Scientist: The target is a biofilm development regulator of the YmgB/AriR family, from Pantoea.

Target sequence: MQQTLITSEYEMSAFLQAFDERYDDEKRVLSEAVVFLLARSGRASRKAILLYLIAELEGTQDVIRLNVLRSCLELVTRPADYTDN

Starting minibinder: MELSYEEKRRIARRQFRRYLRRHADEESGRFLAEQKDIIIEAFLILYFEDGGPPDPDELEEEFESFLSRLIRIYERQYRLFRRELRRRRRRQ

Modelled complex:
């Protein structure tokens, strides 16, 4: 995850465009997280997105959604300086 | 003074190994070991992104708390999976 703070829909679009096209379900979940956080506090930090995902993981009763949320954790936790592998 | 990414990662890895030694024979411990990289990076985001490391004892408590949340998620996933298998058996 390259960007640490999102404060607008423009920045949200840039954040989501950084992920590969095959992550369509993950992008949908991350978009939901950012929209929620922007509505709640006007900002969506990397930490806040991660906490949102953890709370969703704790509350889900759907195995398919759980797998998508775990994939979202992987996308969000990638180090900023890590570019290979 | 702020620690480098590699120094922060080294600290988190040490705490993760300590936790695994205490839980080495538990299914949840094996699950956590499989998720090592995600857990370490998530901890760095949650704990180090806005500052330096706290007192070593606080760091250990925070890591334990974080891992406890992840263990509860794993246990919930297992229960949901078993419930789905039982539903399929009854339909057949």
């Amino acid at each position: 995850m390259q960007q640490t703070l999102i404060t607008s829909e423009y920045e949200m679009s840039a954040f989501l465009q950084a992920f590969d096209e095959r992550y369509d379900d993950e992008k949908r979940v991350l978009s939901e997280a950012v929209v929620f956080l922007l509505a709640r506090s006007g900002r969506a930090s990397r930490k806040a997105i991660l906490l949102y995902l953890i709370a969703e993981l704790e509350g889900t009763q759907d195995v398919i959604r759980l797998n998508v949320l775990r994939s979202c954790l992987e996308l969000v936790t990638r180090p900023a300086d890590y570019t290979d592998n | 003074m702020e620690l480098s990414y590699e120094e922060k990662r080294r600290i988190a890895r040490r705490q993760f190994r300590r936790y695994l030694r205490r839980h080495a024979d538990e299914e949840s411990g094996r699950f956590l070991a499989e998720q090592k990289d995600i857990i370490i990076e998530a901890f760095l985001i949650l704990y180090f992104e806005d500052g330096g490391p706290p007192d070593p004892d606080e760091l250990e408590e925070e890591f334990e708390s974080f891992l406890s949340r992840l263990i509860r998620i794993y246990e919930r996933q297992y229960r949901l999976f078993r419930r789905e298998l039982r539903r399929r058996r009854r339909r057949q």

All structures and binding effects here come from a prediction model, and none from laboratory measurement.

What happens with A42P and F66Y in the binder?

Colleague: The modelled interface deteriorates. Ala42 in helix 2 rests against the target's Leu50, and Phe66 in helix 3 grazes its Ile54. The variant has no reliable placement. Proline may disrupt the helix, though tyrosine could contribute too.

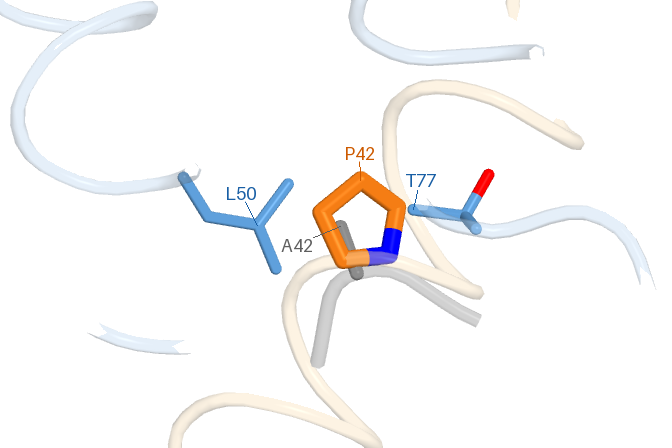
A42P near target Leu50 and Thr77, with the old side chain gray, the new one orange and target residues blue. These views use one predicted model apiece and draw its polar contacts as dashes; the text goes by what most predictions agree on, which may be fewer bonds.

Scientist: What about L46V with F66L?

Colleague: That pair is predicted to be neutral. In helix 2, Val46 keeps leucine's contacts with target Leu50 and Leu51 but loses those with Lys47, including a backbone hydrogen bond. Leu66 still only brushes the target's Ile54. Smaller hydrophobic residues seem tolerated.

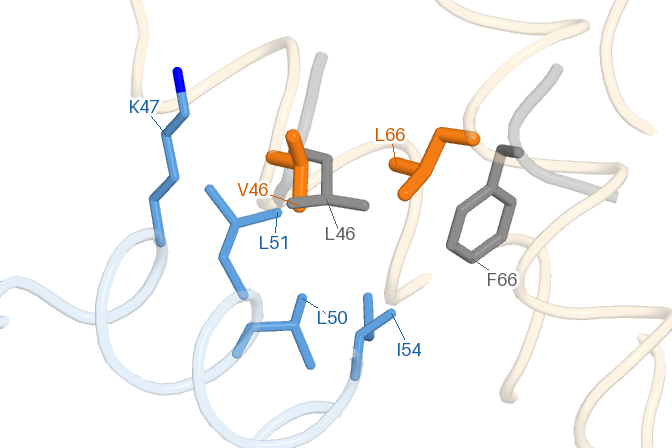
L46V and F66L with target Lys47, Leu50, Leu51 and Ile54.

Scientist: And I38T with R69K?

Colleague: These are predicted to be harmless. Thr38 in helix 2 retains the contact with target Glu74 and adds Leu73. Lys69 in helix 3 stays positive and preserves the salt bridge to target Glu58. Without a gain, the starting design remains the template.

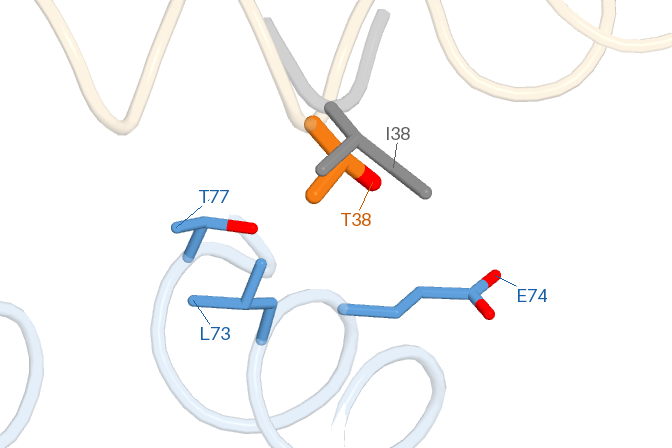
I38T beside target Leu73, Glu74 and Thr77.

Scientist: How do F66G and F81L fare in helix 3?

Colleague: The modelled interface is about as good as before. Gly66 gives up a marginal contact with target Ile54, which the binder's Ile73 now reaches. Leu81 skims target Val63, as phenylalanine does. Neither aromatic ring appears essential.

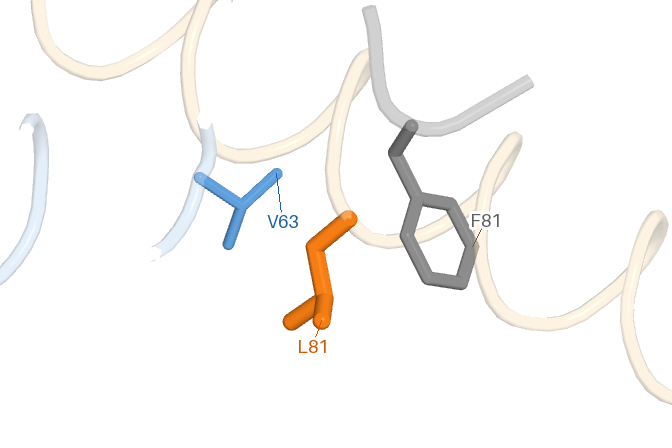
F81L near target Val63.

Scientist: Suppose the step is E41I with E49Q, both in helix 2.

Colleague: It is predicted to impair binding. In the template, Glu41 lies against target Thr77, and Glu49 forms a salt bridge with target Arg46. The variant's position is uncertain. Losing two negative charges near a basic patch may be responsible.

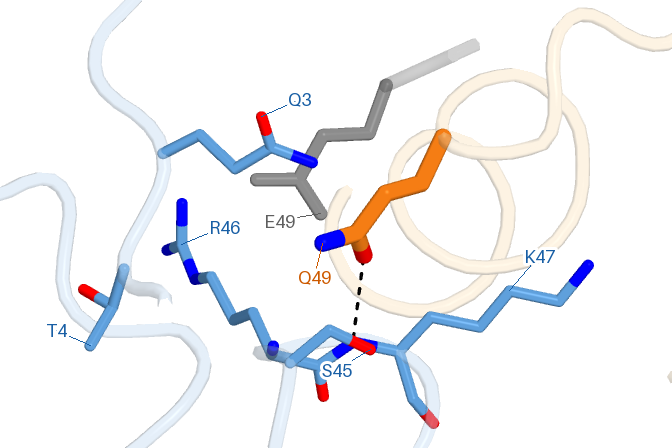
E49Q near target Ser45, Arg46 and Lys47.

Scientist: What if E41I comes with L80S?

Colleague: The prediction is deleterious, with no dependable binding arrangement. Serine shortens the helix 3 side chain that meets target Gln61. Ile41 is common to this setback and the previous one, making it a suspect, but it never appears alone.

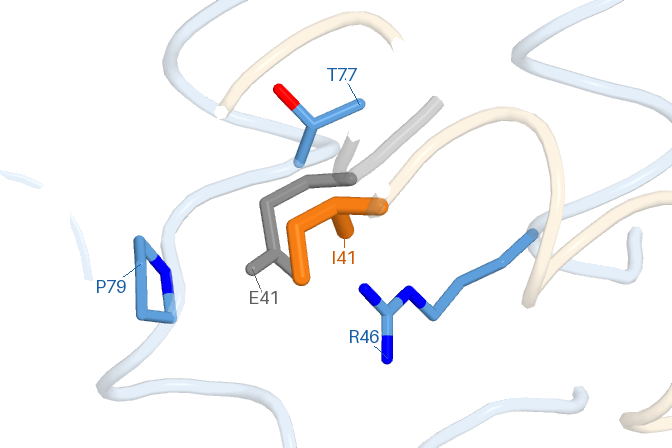
E41I near target Arg46, Thr77 and Pro79.

Scientist: What do A42N, I73Q and L80Y do?

Colleague: The modelled interface deteriorates sharply, and the binder has no convincing placement. Ala42 normally meets target Leu50, Ile73 in helix 3 meets Leu57 and Glu58, and Leu80 meets Gln61. Polar amides probably suit those target leucines poorly, although the bulkier tyrosine may also matter.

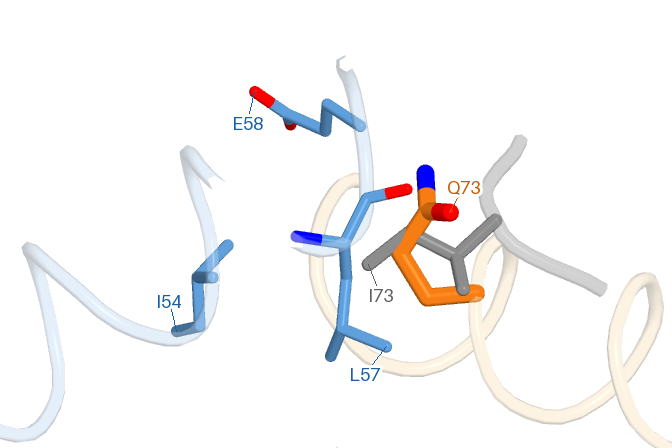
I73Q facing target Ile54, Leu57 and Glu58.

Scientist: And I45L together with I73R?

Colleague: They are predicted to be very harmful. Ile45 in helix 2 nestles among the target's Arg46, Lys47, Leu50 and Thr77. Leucine changes that shape, while Arg73 puts a charge where isoleucine covers target Leu57. Either could explain why the model cannot settle on a complex.

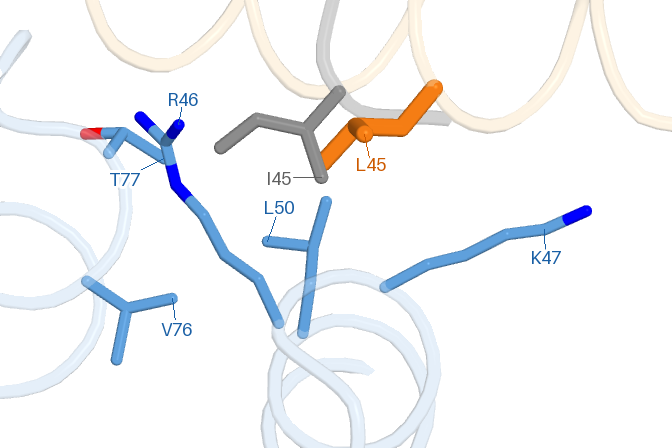
I45L among target Arg46, Lys47, Leu50 and Thr77.

Scientist: How about E41D and E49D?

Colleague: Predicted binding is essentially unchanged. Asp41 still contacts target Thr77, while the shorter Asp49 loses the salt bridge to target Arg46. That bridge looks dispensable, and retaining negative charge may matter more than reach.

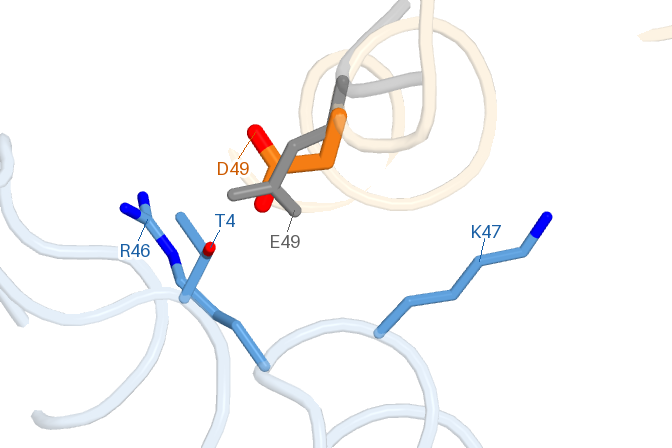
E49D near target Thr4, Arg46 and Lys47.

Scientist: What comes of I45M with R69K?

Colleague: This step is predicted to be harmful, and the variant cannot be placed reliably. Lys69 keeps the bridge to target Glu58 in the earlier neutral pair, so suspicion falls on Met45. A flexible chain may fit against target Leu50 and Thr77 less well than branched isoleucine.

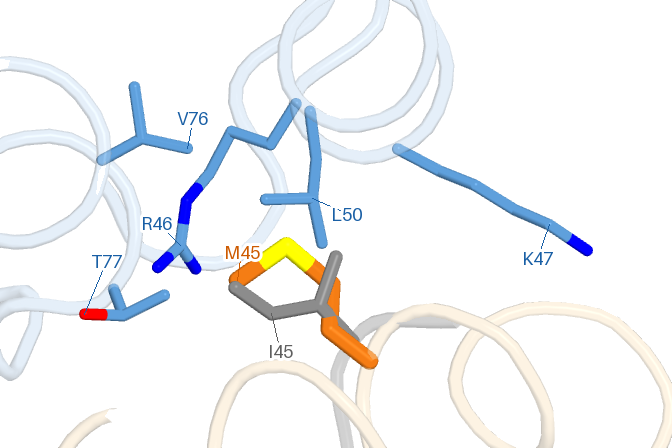
I45M among target Arg46, Lys47, Leu50 and Thr77.

Scientist: And E41Q with D50L?

Colleague: The modelled interface deteriorates, leaving no trustworthy arrangement. Glu41 contacts target Thr77, and Asp50, in a binder loop, lightly touches target Lys47. Both acids are lost, which fits a preference for negative charge without showing which matters.

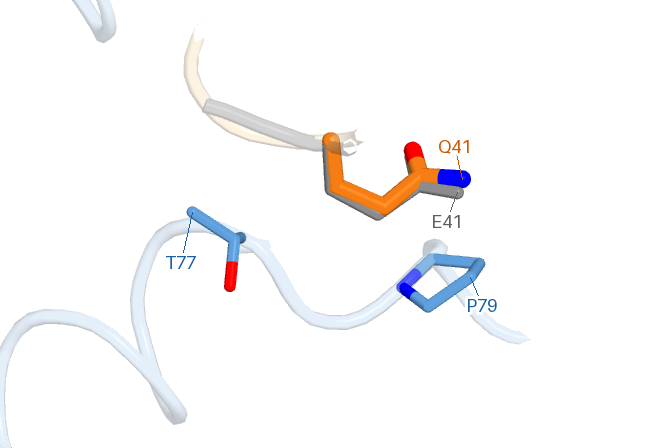
E41Q beside target Thr77 and Pro79.

Scientist: What about Y5R and P56R?

Colleague: They are predicted to be neutral. Position 5 in helix 1 trades a faint contact with target Pro79 for one with Asp81. Position 56 in helix 3 makes no lasting contact either way. Both seem peripheral.

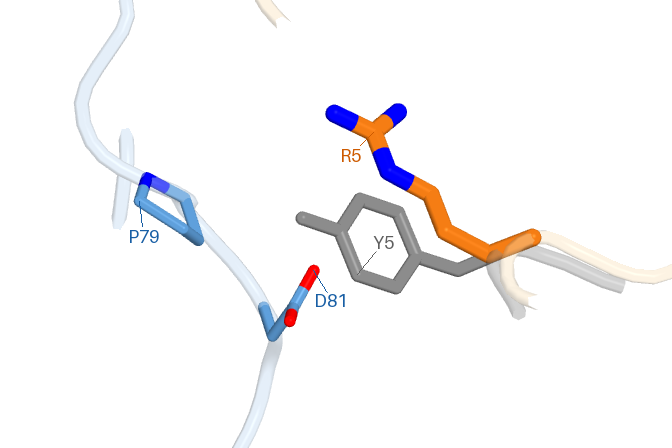
Y5R near target Pro79 and Asp81.

Scientist: How does D37R do with I38T?

Colleague: The modelled interface improves, and this becomes the template. Asp37 in helix 2 has no stable partner, but Arg37 forms a salt bridge with target Glu74 and hydrogen bonds to Thr77 and the backbones of both. Thr38 shifts from target Glu74 to Leu73. Since I38T also appears in a neutral pair, the long, positive arginine is the likelier cause.

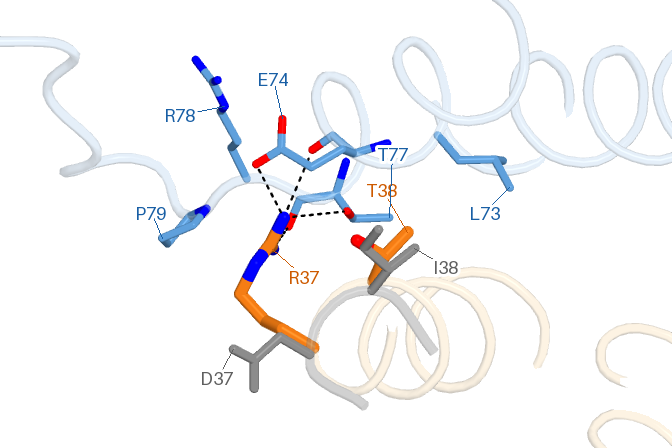
D37R and I38T with target Leu73, Glu74 and Thr77.

Scientist: On that template, what do L46I and F81L do?

Colleague: They are predicted to be beneficial, and both are carried forward. Ile46 loses the backbone hydrogen bond to target Lys47 but still lies against Lys47, Leu50 and Leu51. Leu81 gains a hydrophobic contact with target Val63, and the binder's Phe66 settles against target Ile54. Closer packing may explain the gain, but neither substitution is isolated.

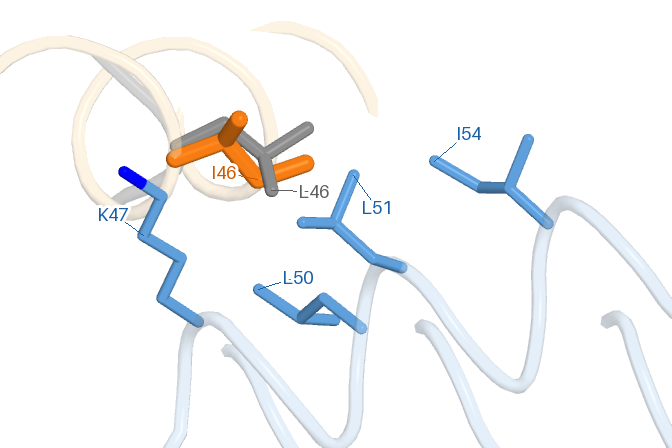
L46I with target Lys47, Leu50, Leu51 and Ile54.

Scientist: What follows from T38Y, E41K and R69H?

Colleague: They are predicted to impair binding severely, with no credible placement. Tyrosine adds bulk where Thr38 meets target Leu73, and lysine reverses the charge beside target Thr77. Histidine, shorter and mostly uncharged, probably cannot sustain the bridge to target Glu58. Any of these could contribute.

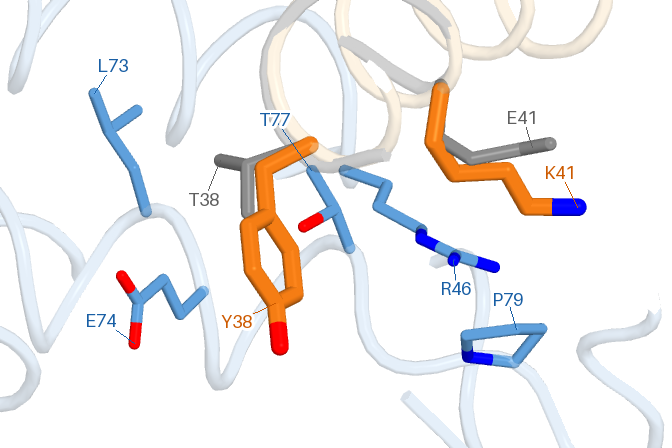
T38Y and E41K near target Arg46, Leu73, Glu74 and Thr77.

Scientist: And A42M, L70M and Q77D?

Colleague: These are predicted to be helpful, and all join the template. Ala42 only grazes the target by now, whereas Met42 reaches its Leu50, Ile54, Leu73 and Thr77, apparently filling a largely hydrophobic hollow. In helix 3, Met70 maintains the contact with target Ile54. Asp77 stays against target Leu66 and replaces a hydrogen bond to Arg70 with a salt bridge. Packing and charge pairing may both help.

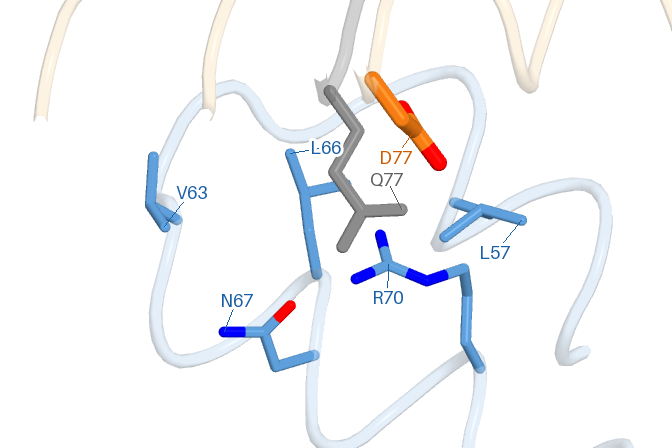
Q77D near target Leu66, Asn67 and Arg70.

Scientist: What about R37K, M42L and I45T?

Colleague: The modelled interface deteriorates greatly. Lys37 loses arginine's whole network with target Glu74 and Thr77, so positive charge alone seems insufficient. Thr45 keeps target Arg46 and Leu50 but loses Thr77, as does the binder's Glu41. Leu42 retains methionine's partners, which points toward the other substitutions.

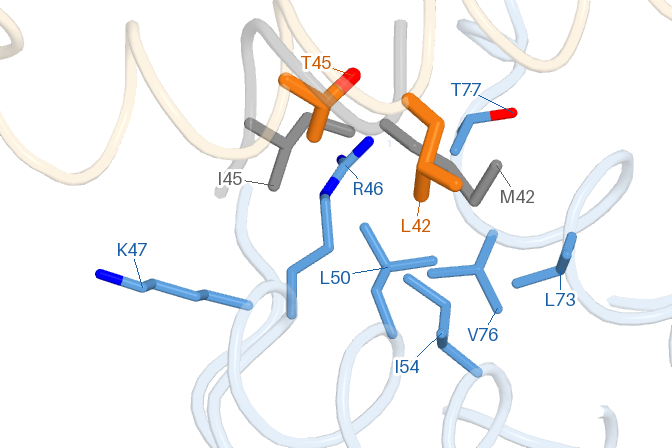
M42L and I45T among target Arg46, Leu50, Ile54, Leu73 and Thr77.

Scientist: Which design is best overall?

Colleague: The template carrying D37R, I38T, A42M, L46I, L70M, Q77D and F81L. Its predicted interface is confident and far better than the starting one.

Final minibinder: MELSYEEKRRIARRQFRRYLRRHADEESGRFLAEQKRTIIEMFLIIYFEDGGPPDPDELEEEFESFLSRMIRIYERDYRLLRRELRRRRRRQ

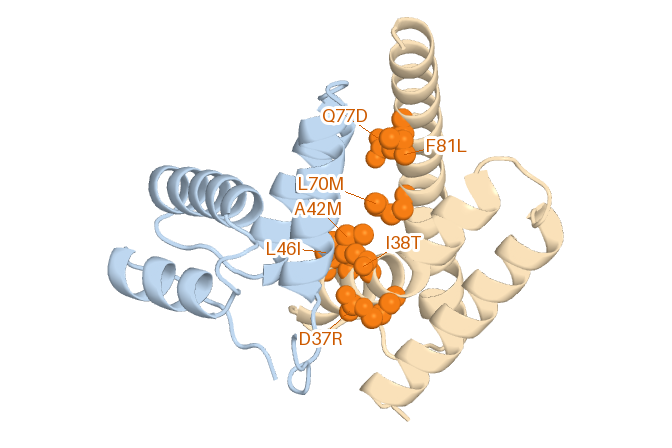
The final complex, with the target pale blue, the binder pale orange and side chains that differ from the start as orange spheres.

Scientist: So what does this target want from a binder?

Colleague: The predictions favor hydrophobic side chains from helices 2 and 3 over the target's Leu50, Ile54, Leu57 and Leu73, supplied by the binder's Met42, Ile45, Ile46, Met70 and Ile73. Around them, they favor complementary charges: Arg37 for target Glu74, arginine or lysine at 69 for target Glu58, Asp77 for target Arg70, and acids at 49 and 50 near target Lys47. An acid also seems preferred at binder position 41.

They disfavor proline or asparagine at 42, polar or charged residues at 73, replacing Ile45 or Arg37, and removing the acid at 41. Because those substitutions all come in combinations, each individual warning is an inference.